The target is pseudoazurin from Gammaproteobacteria.

Target sequence: MSSISLRGAILALAMASTSALAADHEVKMLNQGKDGMMTFEPGFLNVAAGDTVTFLPTDMAHNTHSVLSPAEGATWNGSMGEKITVTLNKEGVYLYQCDPHLPLGMVGVIQVGEASNLKDAKKHAEGMNDRIAVNKERLQQYLGLVK

Starting minibinder: QKKKDKDKKEESIKEFVKWIEKEIEQFYDEFKRMKRRGELDDEVIDEFMRTFYPYIRGLEEILKNGDVDDDQREEFEELIREVREFIRELKEAQ

Computed backbone of the complex, before any changes:
Amino acid sequence: MSSISLRGAILALAMASTSALAADHEVKMLNQGKDGMMTFEPGFLNVAAGDTVTFLPTDMAHNTHSVLSPAEGATWNGSMGEKITVTLNKEGVYLYQCDPHLPLGMVGVIQVGEASNLKDAKKHAEGMNDRIAVNKERLQQYLGLVK
Amino acid sequence: QKKKDKDKKEESIKEFVKWIEKEIEQFYDEFKRMKRRGELDDEVIDEFMRTFYPYIRGLEEILKNGDVDDDQREEFEELIREVREFIRELKEAQ
């Protein structure tokens, strides 16, 4: 009796776990996007732990370089025009940029689950904003979307 | 603290200018190579222009915001002229 009930519960959990497969997300690197020139699109992305993010060199003259990650979180530094895929296992806020286009505000924000490092991310973003000359509000607008 | 923040922005702008100059040189060399090999078509030329139009807008916005001194302003204006000249050569190849 109890072993049959336990098998039923286990099968239900297995079926629920198959619906929780990791998702793949795409971020385009663009000369001109919806948020203006020199953009990652989407510029803000909210994902689950274990998801992947693929940076697409839709326009070739860009890279993606992580500049803040939560403790033990993924880091990356793509070459110009490189398609890269990162797996985001650690919860928190990730900040990244296109290195040559930081002065033009080419930045992005990824939230993975709980944003426990949001205060650190906001402080780091202040330092990034000191180096931005065009689209100066963009990074703060993306950070304002973190929940 | 304010002087440190101003120095960081100034250094970032200098790095951006150096990067634009290097990219103009590299793309101009690639453009000449592709032209000699008969590999230019309208799509390739449009891709080059999509890369360089935003640089003009970025430099103009920096100039407009008053973030540069007189020497930097002259440097930016010369760079804008260089990018515009390259765009003119691209259009003539179409």
């Amino acid at each position: 009796m109890s072993s049959i009930s336990l098998r039923g519960a286990i099968l239900a959990l297995a079926m629920a776990s198959t619906s929780a497969l990791a998702a793949d997300h795409e971020v385009k690197m663009l000369n001109q996007g919806k948020d203006g020139m020199m953009t990652f699109e989407p510029g803000f992305l909210n994902v689950a732990a274990g998801d992947t993010v693929t940076f697409l060199p839709t326009d070739m003259a860009h890279n993606t370089h992580s500049v803040l990650s939560p403790a033990e979180g993924a880091t990356w530094n793509g070459s110009m025009g490189e398609k890269i895929t990162v797996t985001l296992n650690k919860e928190g806020v990730y900040l990244y940029q296109c290195d040559p286009h930081l002065p033009l505000g080419m930045v992005g924000v990824i939230q993975v689950g709980e944003a426990s490092n949001l205060k650190d991310a906001k402080k780091h973003a202040e330092g990034m904003n000191d180096r931005i000359a065009v689209n100066k509000e963009r990074l703060q607008q993306y950070l304002g979307l973190v929940k | 603290q304010k002087k440190k923040d101003k120095d960081k922005k100034e250094e970032s702008i200098k790095e951006f200018v150096k990067w634009i100059e290097k990219e103009i040189e590299q793309f101009y060399d690639e453009f000449k190579r592709m032209k000699r090999r008969g590999e230019l078509d309208d799509e390739v030329i449009d891709e080059f222009m999509r890369t360089f139009y935003p640089y003009i807008r970025g430099l103009e916005e920096i100039l407009k915001n008053g973030d540069v001194d007189d020497d930097q302003r002259e440097e930016f204006e010369e760079l804008i002229r260089e990018v515009r000249e390259f765009i003119r050569e691209l259009k003539e190849a179409q």

All structures and binding outcomes described here are computed, not measured.

## Candidate 1

We begin with Phe16Trp/Trp19Ile/Gly58Ile. On the binder's first helix, Phe16 rests against target Pro103 and Leu104, and Trp19 against target Met80, Pro100 and His101. Gly58, on the second helix, only grazes target Met37, Leu104 and Val134.

The predicted consequence is that binding worsens, so the starting design remains the incumbent, our best so far. The candidate cannot be placed reliably on the target. Enlarging two side chains and shrinking another may spoil the hydrophobic fit, but we cannot separate their effects.

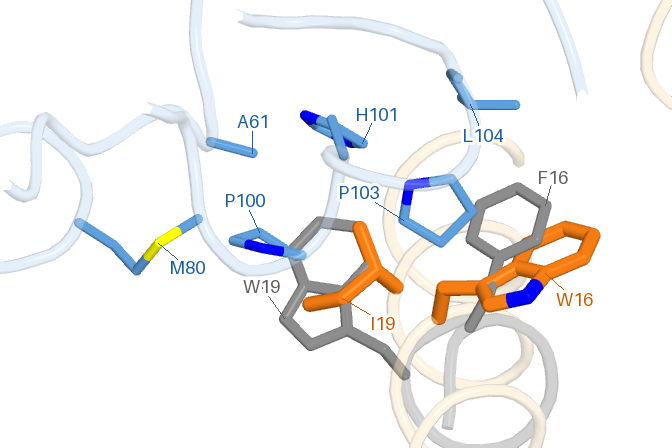
Phe16Trp/Trp19Ile near target Met80, Pro100, His101, Pro103 and Leu104, with old side chains gray, new ones orange and target residues blue. In every panel, a dashed line is a polar contact in that particular model; the text follows the consensus of the predictions, so the two can differ.

## Candidate 2

Lys9Asn/Ser12Asp/Trp19Tyr alters the first helix. Lys9 lies near the like charge of target Lys136. Ser12 touches target Arg131 and hydrogen-bonds to its backbone, while Trp19 meets the target's Met80, Pro100 and His101.

The computed verdict is destabilizing for binding, and the incumbent stays. No dependable bound arrangement emerges. Any relief of charge repulsion may be outweighed by disturbing the serine's hydrogen bond or shrinking the aromatic ring.

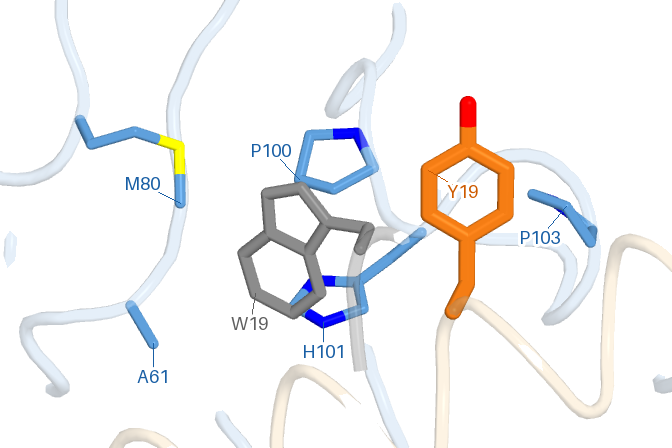
Trp19Tyr beside target Met80, Pro100 and His101.

## Candidate 3

Pro54Thr falls in the second helix, where the proline leans on target Asn31 and Met38.

In this variant, the predicted interaction is strengthened, and it becomes the incumbent. Thr54 contacts target Met37 and Met38. The binder's Arg50 loses its backbone hydrogen bond to target Asn31, but Thr51 now bonds to that residue. Binder Ile13 and Glu47 also reach target Ala133 and Met60, respectively. Proline lacks the amide hydrogen that a helix uses for bonding, so replacing it plausibly lets the helix settle better against the target.

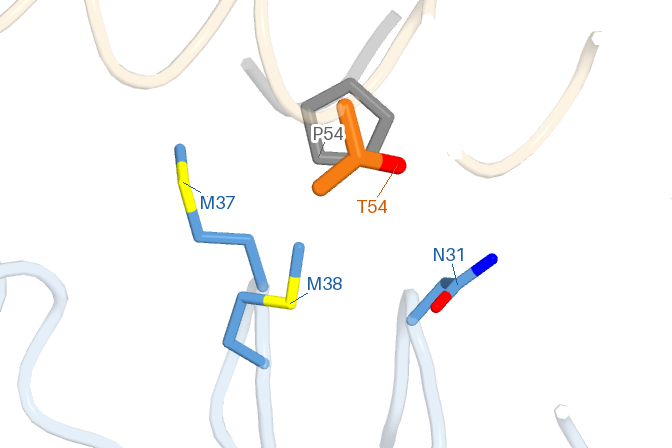
Pro54Thr with target Asn31, Met37 and Met38.

## Candidate 4

Next comes Ser12Val/Trp19Tyr. In the incumbent's first helix, Ser12 bonds to the backbone of target Arg131, and Trp19 covers target Met80 and Pro100.

Binding is predicted to worsen greatly, and neither mutation is kept. The candidate's position on the target is uncertain. Valine has no hydroxyl and tyrosine offers less ring surface than tryptophan, so either could be responsible.

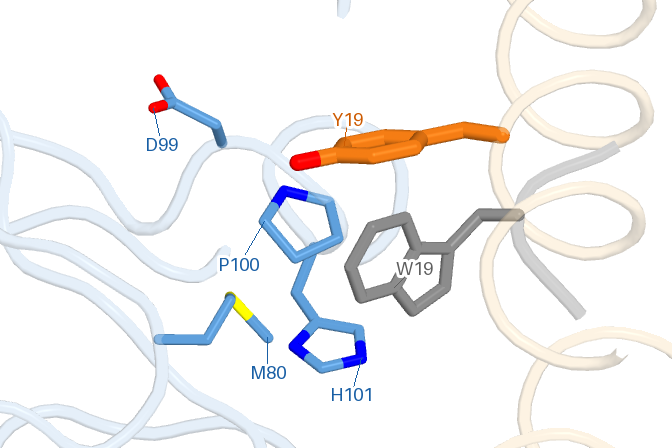
Trp19Tyr near target Met80, Pro100 and His101.

## Candidate 5

Phe16Trp now appears alone, replacing the ring that sits against target Pro103 and Leu104.

The modelled change is strongly destabilizing for binding and is discarded. No reliable complex results, and this time we can attribute that to one mutation. Both residues are aromatic, so the likely difficulty is shape: the larger indole may not fit the space that phenylalanine fills.

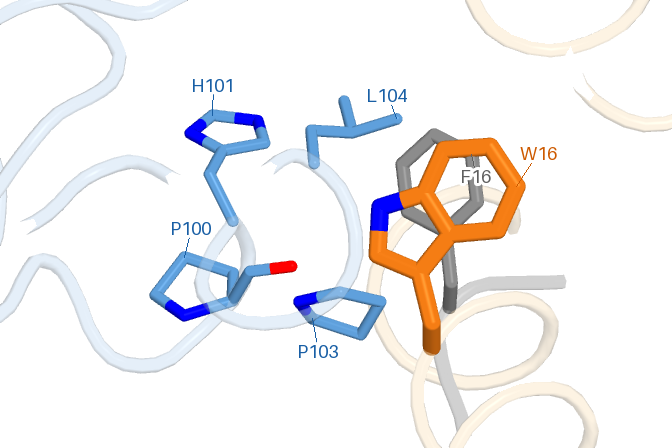
Phe16Trp beside target Pro103 and Leu104.

## Candidate 6

Lys8Leu/Thr51Ile changes both helices. Lys8 lies against target Asp130, while Thr51 hydrogen-bonds to target Asn31 and touches target Ala61.

Here the interaction is expected to be much weakened, and the incumbent stands. There is no trustworthy placement from which to read new contacts. Both mutations exchange a polar side chain for a hydrophobic one, but that alone does not explain the result.

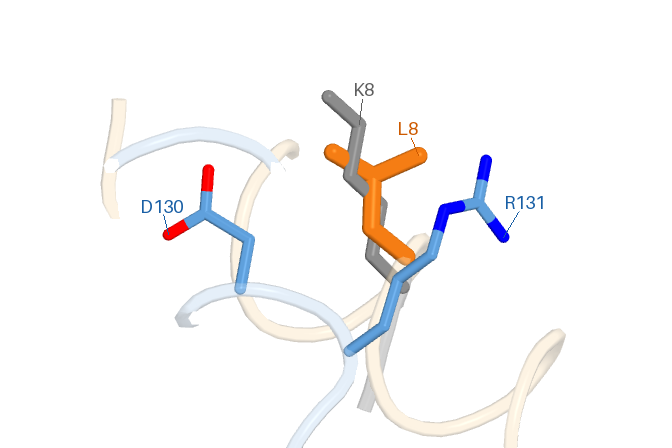
Lys8Leu near target Asp130 and Arg131.

## Candidate 7

Consider Phe16Leu/Tyr55Phe/Arg57Gln. Phe16 meets target Pro103 and Leu104. On the second helix, Tyr55 contacts target Met38 and His101 and hydrogen-bonds to the histidine. Arg57 bonds to target Gln32 and rests on target Met37.

Predicted binding falls sharply, so the set is dropped. The model finds no convincing way to seat the candidate. Leucine may cover the hydrophobic patch less well, and Phe55 lacks tyrosine's hydroxyl, but neither effect is isolated.

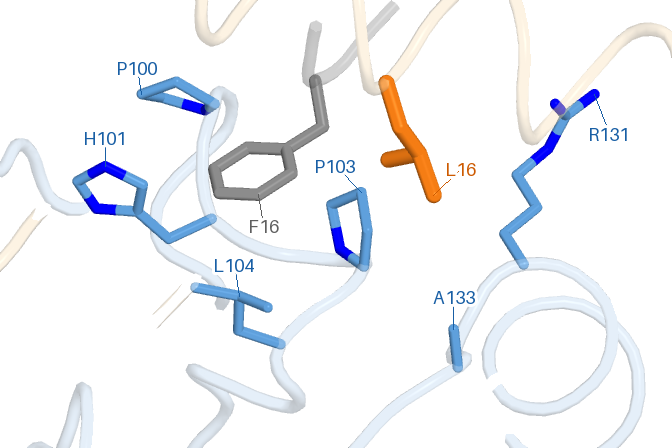
Phe16Leu near target Pro103 and Leu104, with the variant laid onto the earlier design's pose.

## Candidate 8

Lys8Phe/Arg57Gln replaces the first-helix lysine beside target Asp130 and the second-helix arginine that engages target Gln32 and Met37.

The computed verdict is strongly stabilizing for binding, giving us a new incumbent. Phe8 lies against both Asp130 and Arg131 of the target, and Gln57 keeps the contacts arginine made. The binder also gains a hydrogen bond from Thr54 to target Gln32, and contacts from Asp5 to target Asp130 and from Ile62 to target Val134.

A flat ring suits an arginine neighbor, and the shorter glutamine may allow a closer approach, though we cannot divide the credit. Arg57Gln also appeared in candidate 7, a reminder that a rejected set can contain an acceptable mutation.

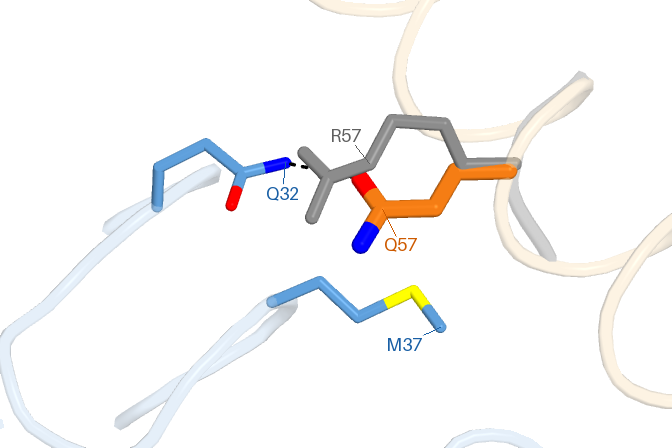
Arg57Gln with target Gln32 and Met37.

## Candidate 9

In Phe16Asp/Glu47Lys/Gly58Arg, Phe16 again leaves its place against target Pro103 and Leu104. On the second helix, Glu47 touches target Met60 and bonds to its backbone, and Gly58 skims target Met37, Leu104 and Val134.

The modelled interaction is greatly weakened, and the incumbent is retained. No bound arrangement is credible. Asp16 and Arg58 would put charges against nonpolar surface, probably at a high cost in lost hydration, and Lys47 may forfeit the backbone bond.

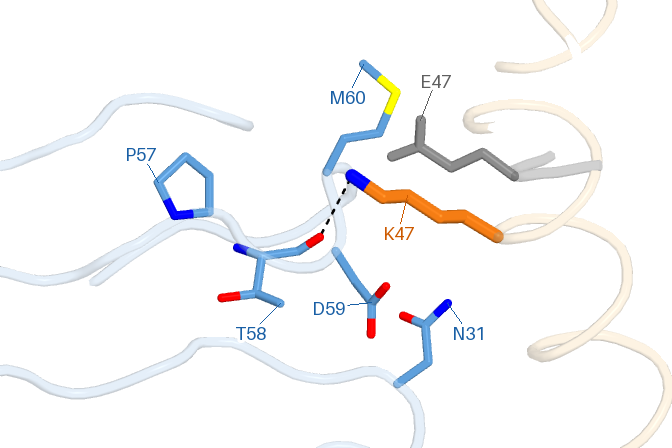
Glu47Lys near target Asp59 and Met60.

## Candidate 10

Take Asp5Lys/Lys9Leu/Tyr55Ser. Asp5 touches the like-charged target Asp130. Lys9 shares a backbone-to-backbone hydrogen bond with that residue, contacts target Ala133 and lies near target Lys136. Tyr55 meets target Met38 and bonds to target His101.

Predicted binding holds about level, so the incumbent stays. Lys5 still touches Asp130, and Leu9 keeps the backbone bond while contacting target Arg131, Ile132 and Ala133. Ser55 hardly reaches Met38.

Elsewhere, binder Ser12, Phe16 and Trp19 gain contacts with target Pro103, His101 and Ala61, respectively. Binder Ile13 leaves Ala133, and Thr51 and Thr54 lose their bonds to target Asn31 and Gln32. Gains along the first helix seem to offset losses along the second.

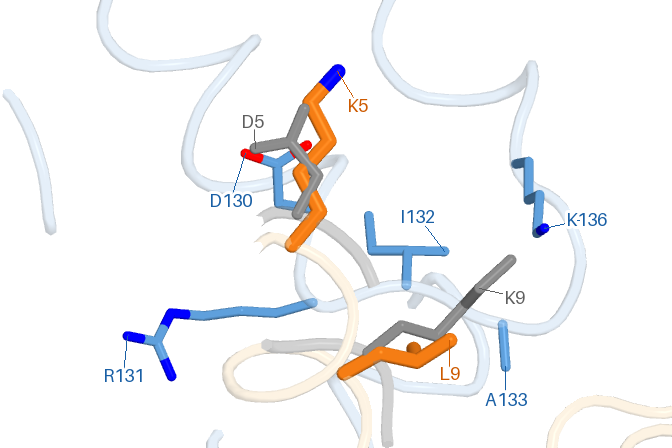
Asp5Lys/Lys9Leu along target Asp130, Arg131, Ile132, Ala133 and Lys136.

## Candidate 11

Arg50Ser/Thr51Leu/Glu61Gln lies wholly in the second helix. Arg50 only brushes target Asn31, Thr51 bonds to Asn31 and touches target Ala61, and binder Glu61 rests against target Val134.

The change is predicted to be stabilizing for binding, and all three mutations enter the incumbent. Ser50 takes over the hydrogen bond to Asn31, Leu51 contacts Ala61, and Gln61 stays on Val134. Moving the polar role to position 50 plausibly frees position 51 for hydrophobic contact, support that Ile51 lacked in candidate 6. Neutral glutamine may also suit a valine neighbor better than glutamate does.

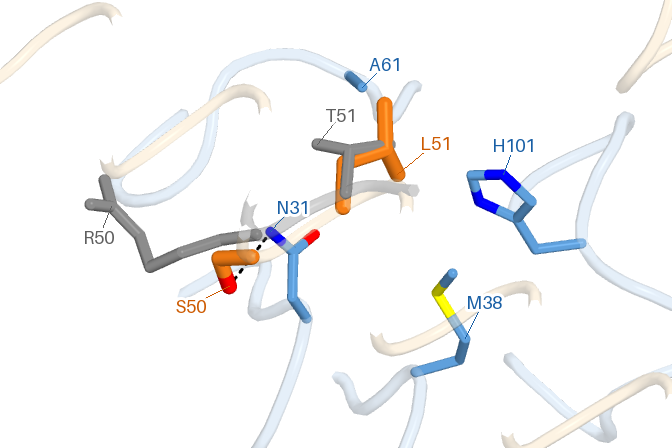
Arg50Ser/Thr51Leu near target Asn31 and Ala61.

## Candidate 12

Asn65Gln lengthens a second-helix side chain that hydrogen-bonds to the backbone of target Ala133.

In this variant, the computed interaction is preserved, and the incumbent keeps its place. Gln65 makes the same bond, which suggests that either amide can span the gap.

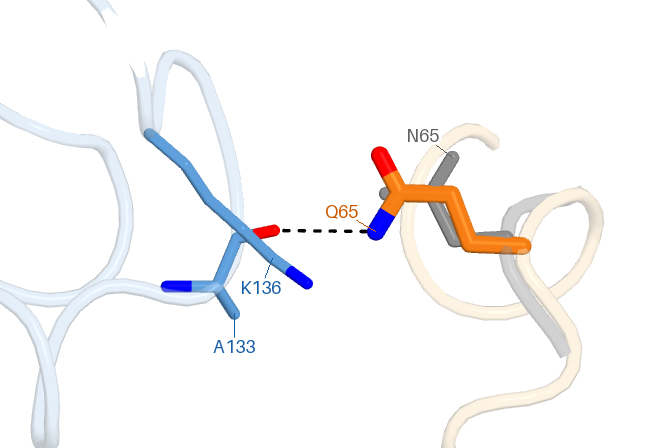
Asn65Gln near target Ala133 and Lys136.

## Candidate 13

Lys9Leu/Glu11Gly/Arg36Asn returns to the first helix. Lys9 has its backbone bond to target Asp130 and touches target Ala133. Glu11 forms a salt bridge with target Arg131, while Arg36 makes no lasting target contact.

Binding is expected to stay about the same, and the mutations are not adopted. Leu9 retains both interactions, while Gly11 and Asn36 have no stable target partner. A backbone bond can survive a side-chain swap, and the lost salt bridge apparently contributes little, unless the other mutations compensate.

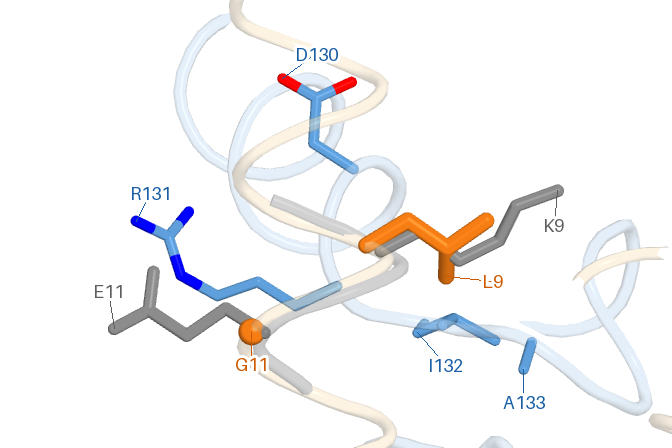
Lys9Leu/Glu11Gly near target Asp130, Arg131 and Ala133.

## Candidate 14

Ser12Val/Trp19Tyr is now applied to the current incumbent. Ser12 still bonds to the backbone of target Arg131, and Trp19 still covers target Met80 and Pro100.

The predicted verdict is destabilizing for binding, so the pair is set aside. Unlike candidate 4, this one yields contacts we can inspect. Val12 touches target Pro103 and Arg131 without the hydrogen bond, and Tyr19 reaches Pro100 but not Met80. Binder Lys9 also loses its hold on target Asp130 and Ala133. Together, these changes suggest a loosened first helix.

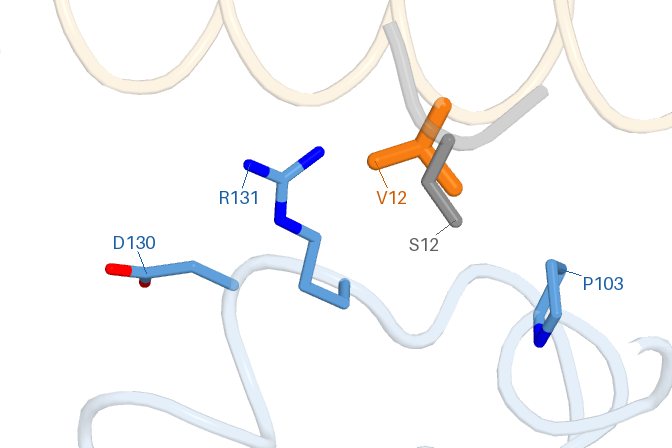
Ser12Val near target Pro103, Asp130 and Arg131.

## Candidate 15

Asp5Thr/Phe16Trp/Glu23Tyr spans much of the first helix. Asp5 touches target Asp130, Phe16 sits on target Pro103 and Leu104, and Glu23 just skirts target Ala61 and Met80.

The modelled interaction is much weakened, and the incumbent is unchanged. The binder shifts on the target. Trp16 moves to target Arg131, Ile132 and Ala133, bonding to the arginine's backbone. Tyr23 meets target Pro100, and binder Trp19 gains target Leu102, Pro103 and Arg131.

Meanwhile, Thr5 has no persistent contact, binder Phe8 leaves Arg131, and binder Lys9 loses Asp130 and Ala133. As in candidate 5, tryptophan may not fit the original site. New contacts do not guarantee a better interface.

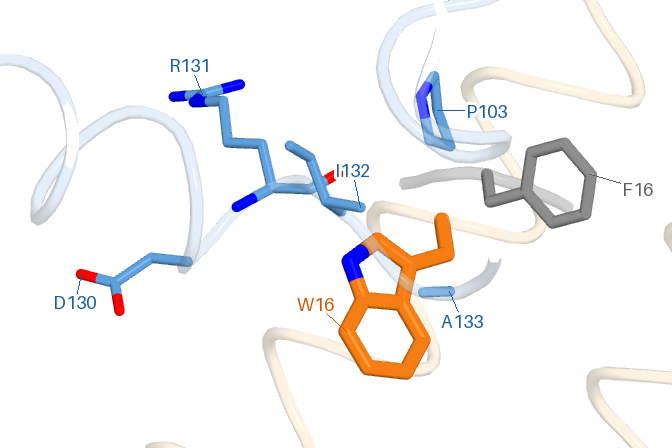
Phe16Trp near target Pro103, Arg131, Ile132 and Ala133, with the old binder laid onto the new pose.

## What the predictions favor

The best design is candidate 11, carrying Lys8Phe/Arg50Ser/Thr51Leu/Pro54Thr/Arg57Gln/Glu61Gln. Its interface is modelled with confidence, and its predicted binding is far better than that of the starting design.

Final sequence: QKKKDKDFKEESIKEFVKWIEKEIEQFYDEFKRMKRRGELDDEVIDEFMSLFYTYIQGLEQILKNGDVDDDQREEFEELIREVREFIRELKEAQ

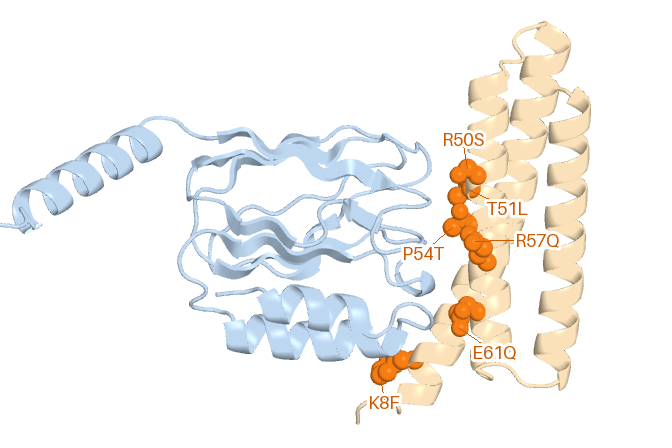
The final complex, with the target pale blue, the binder pale orange and side chains that differ from the start as orange spheres.

On the binder's first helix, the predictions favor phenylalanine at position 16, against target Pro103 and Leu104. Every candidate replacing it fares worse, including tryptophan alone. They also favor keeping Trp19 over target Met80 and Pro100, and Ser12 at the backbone of target Arg131, though neither is tested alone. An aromatic ring at position 8, against target Asp130 and Arg131, accompanies the largest gain.

On the second helix, they favor threonine over proline at position 54, beside target Met37 and Met38. Neutral polar side chains suit the target's amides, with binder Ser50 bonding to Asn31, and Thr54 and Gln57 to Gln32. Leu51 supplies hydrophobic contact with target Ala61, binder Gln61 and Ile62 cover target Val134, and either amide at position 65 reaches the backbone of target Ala133.

Binder positions 5, 9, 11 and 55 appear more forgiving, at least in the combinations tried. The predictions argue against resizing the aromatics at positions 16 and 19, placing charge on the hydrophobic patch or adding bulk at Gly58, although those last two changes occur only alongside other mutations.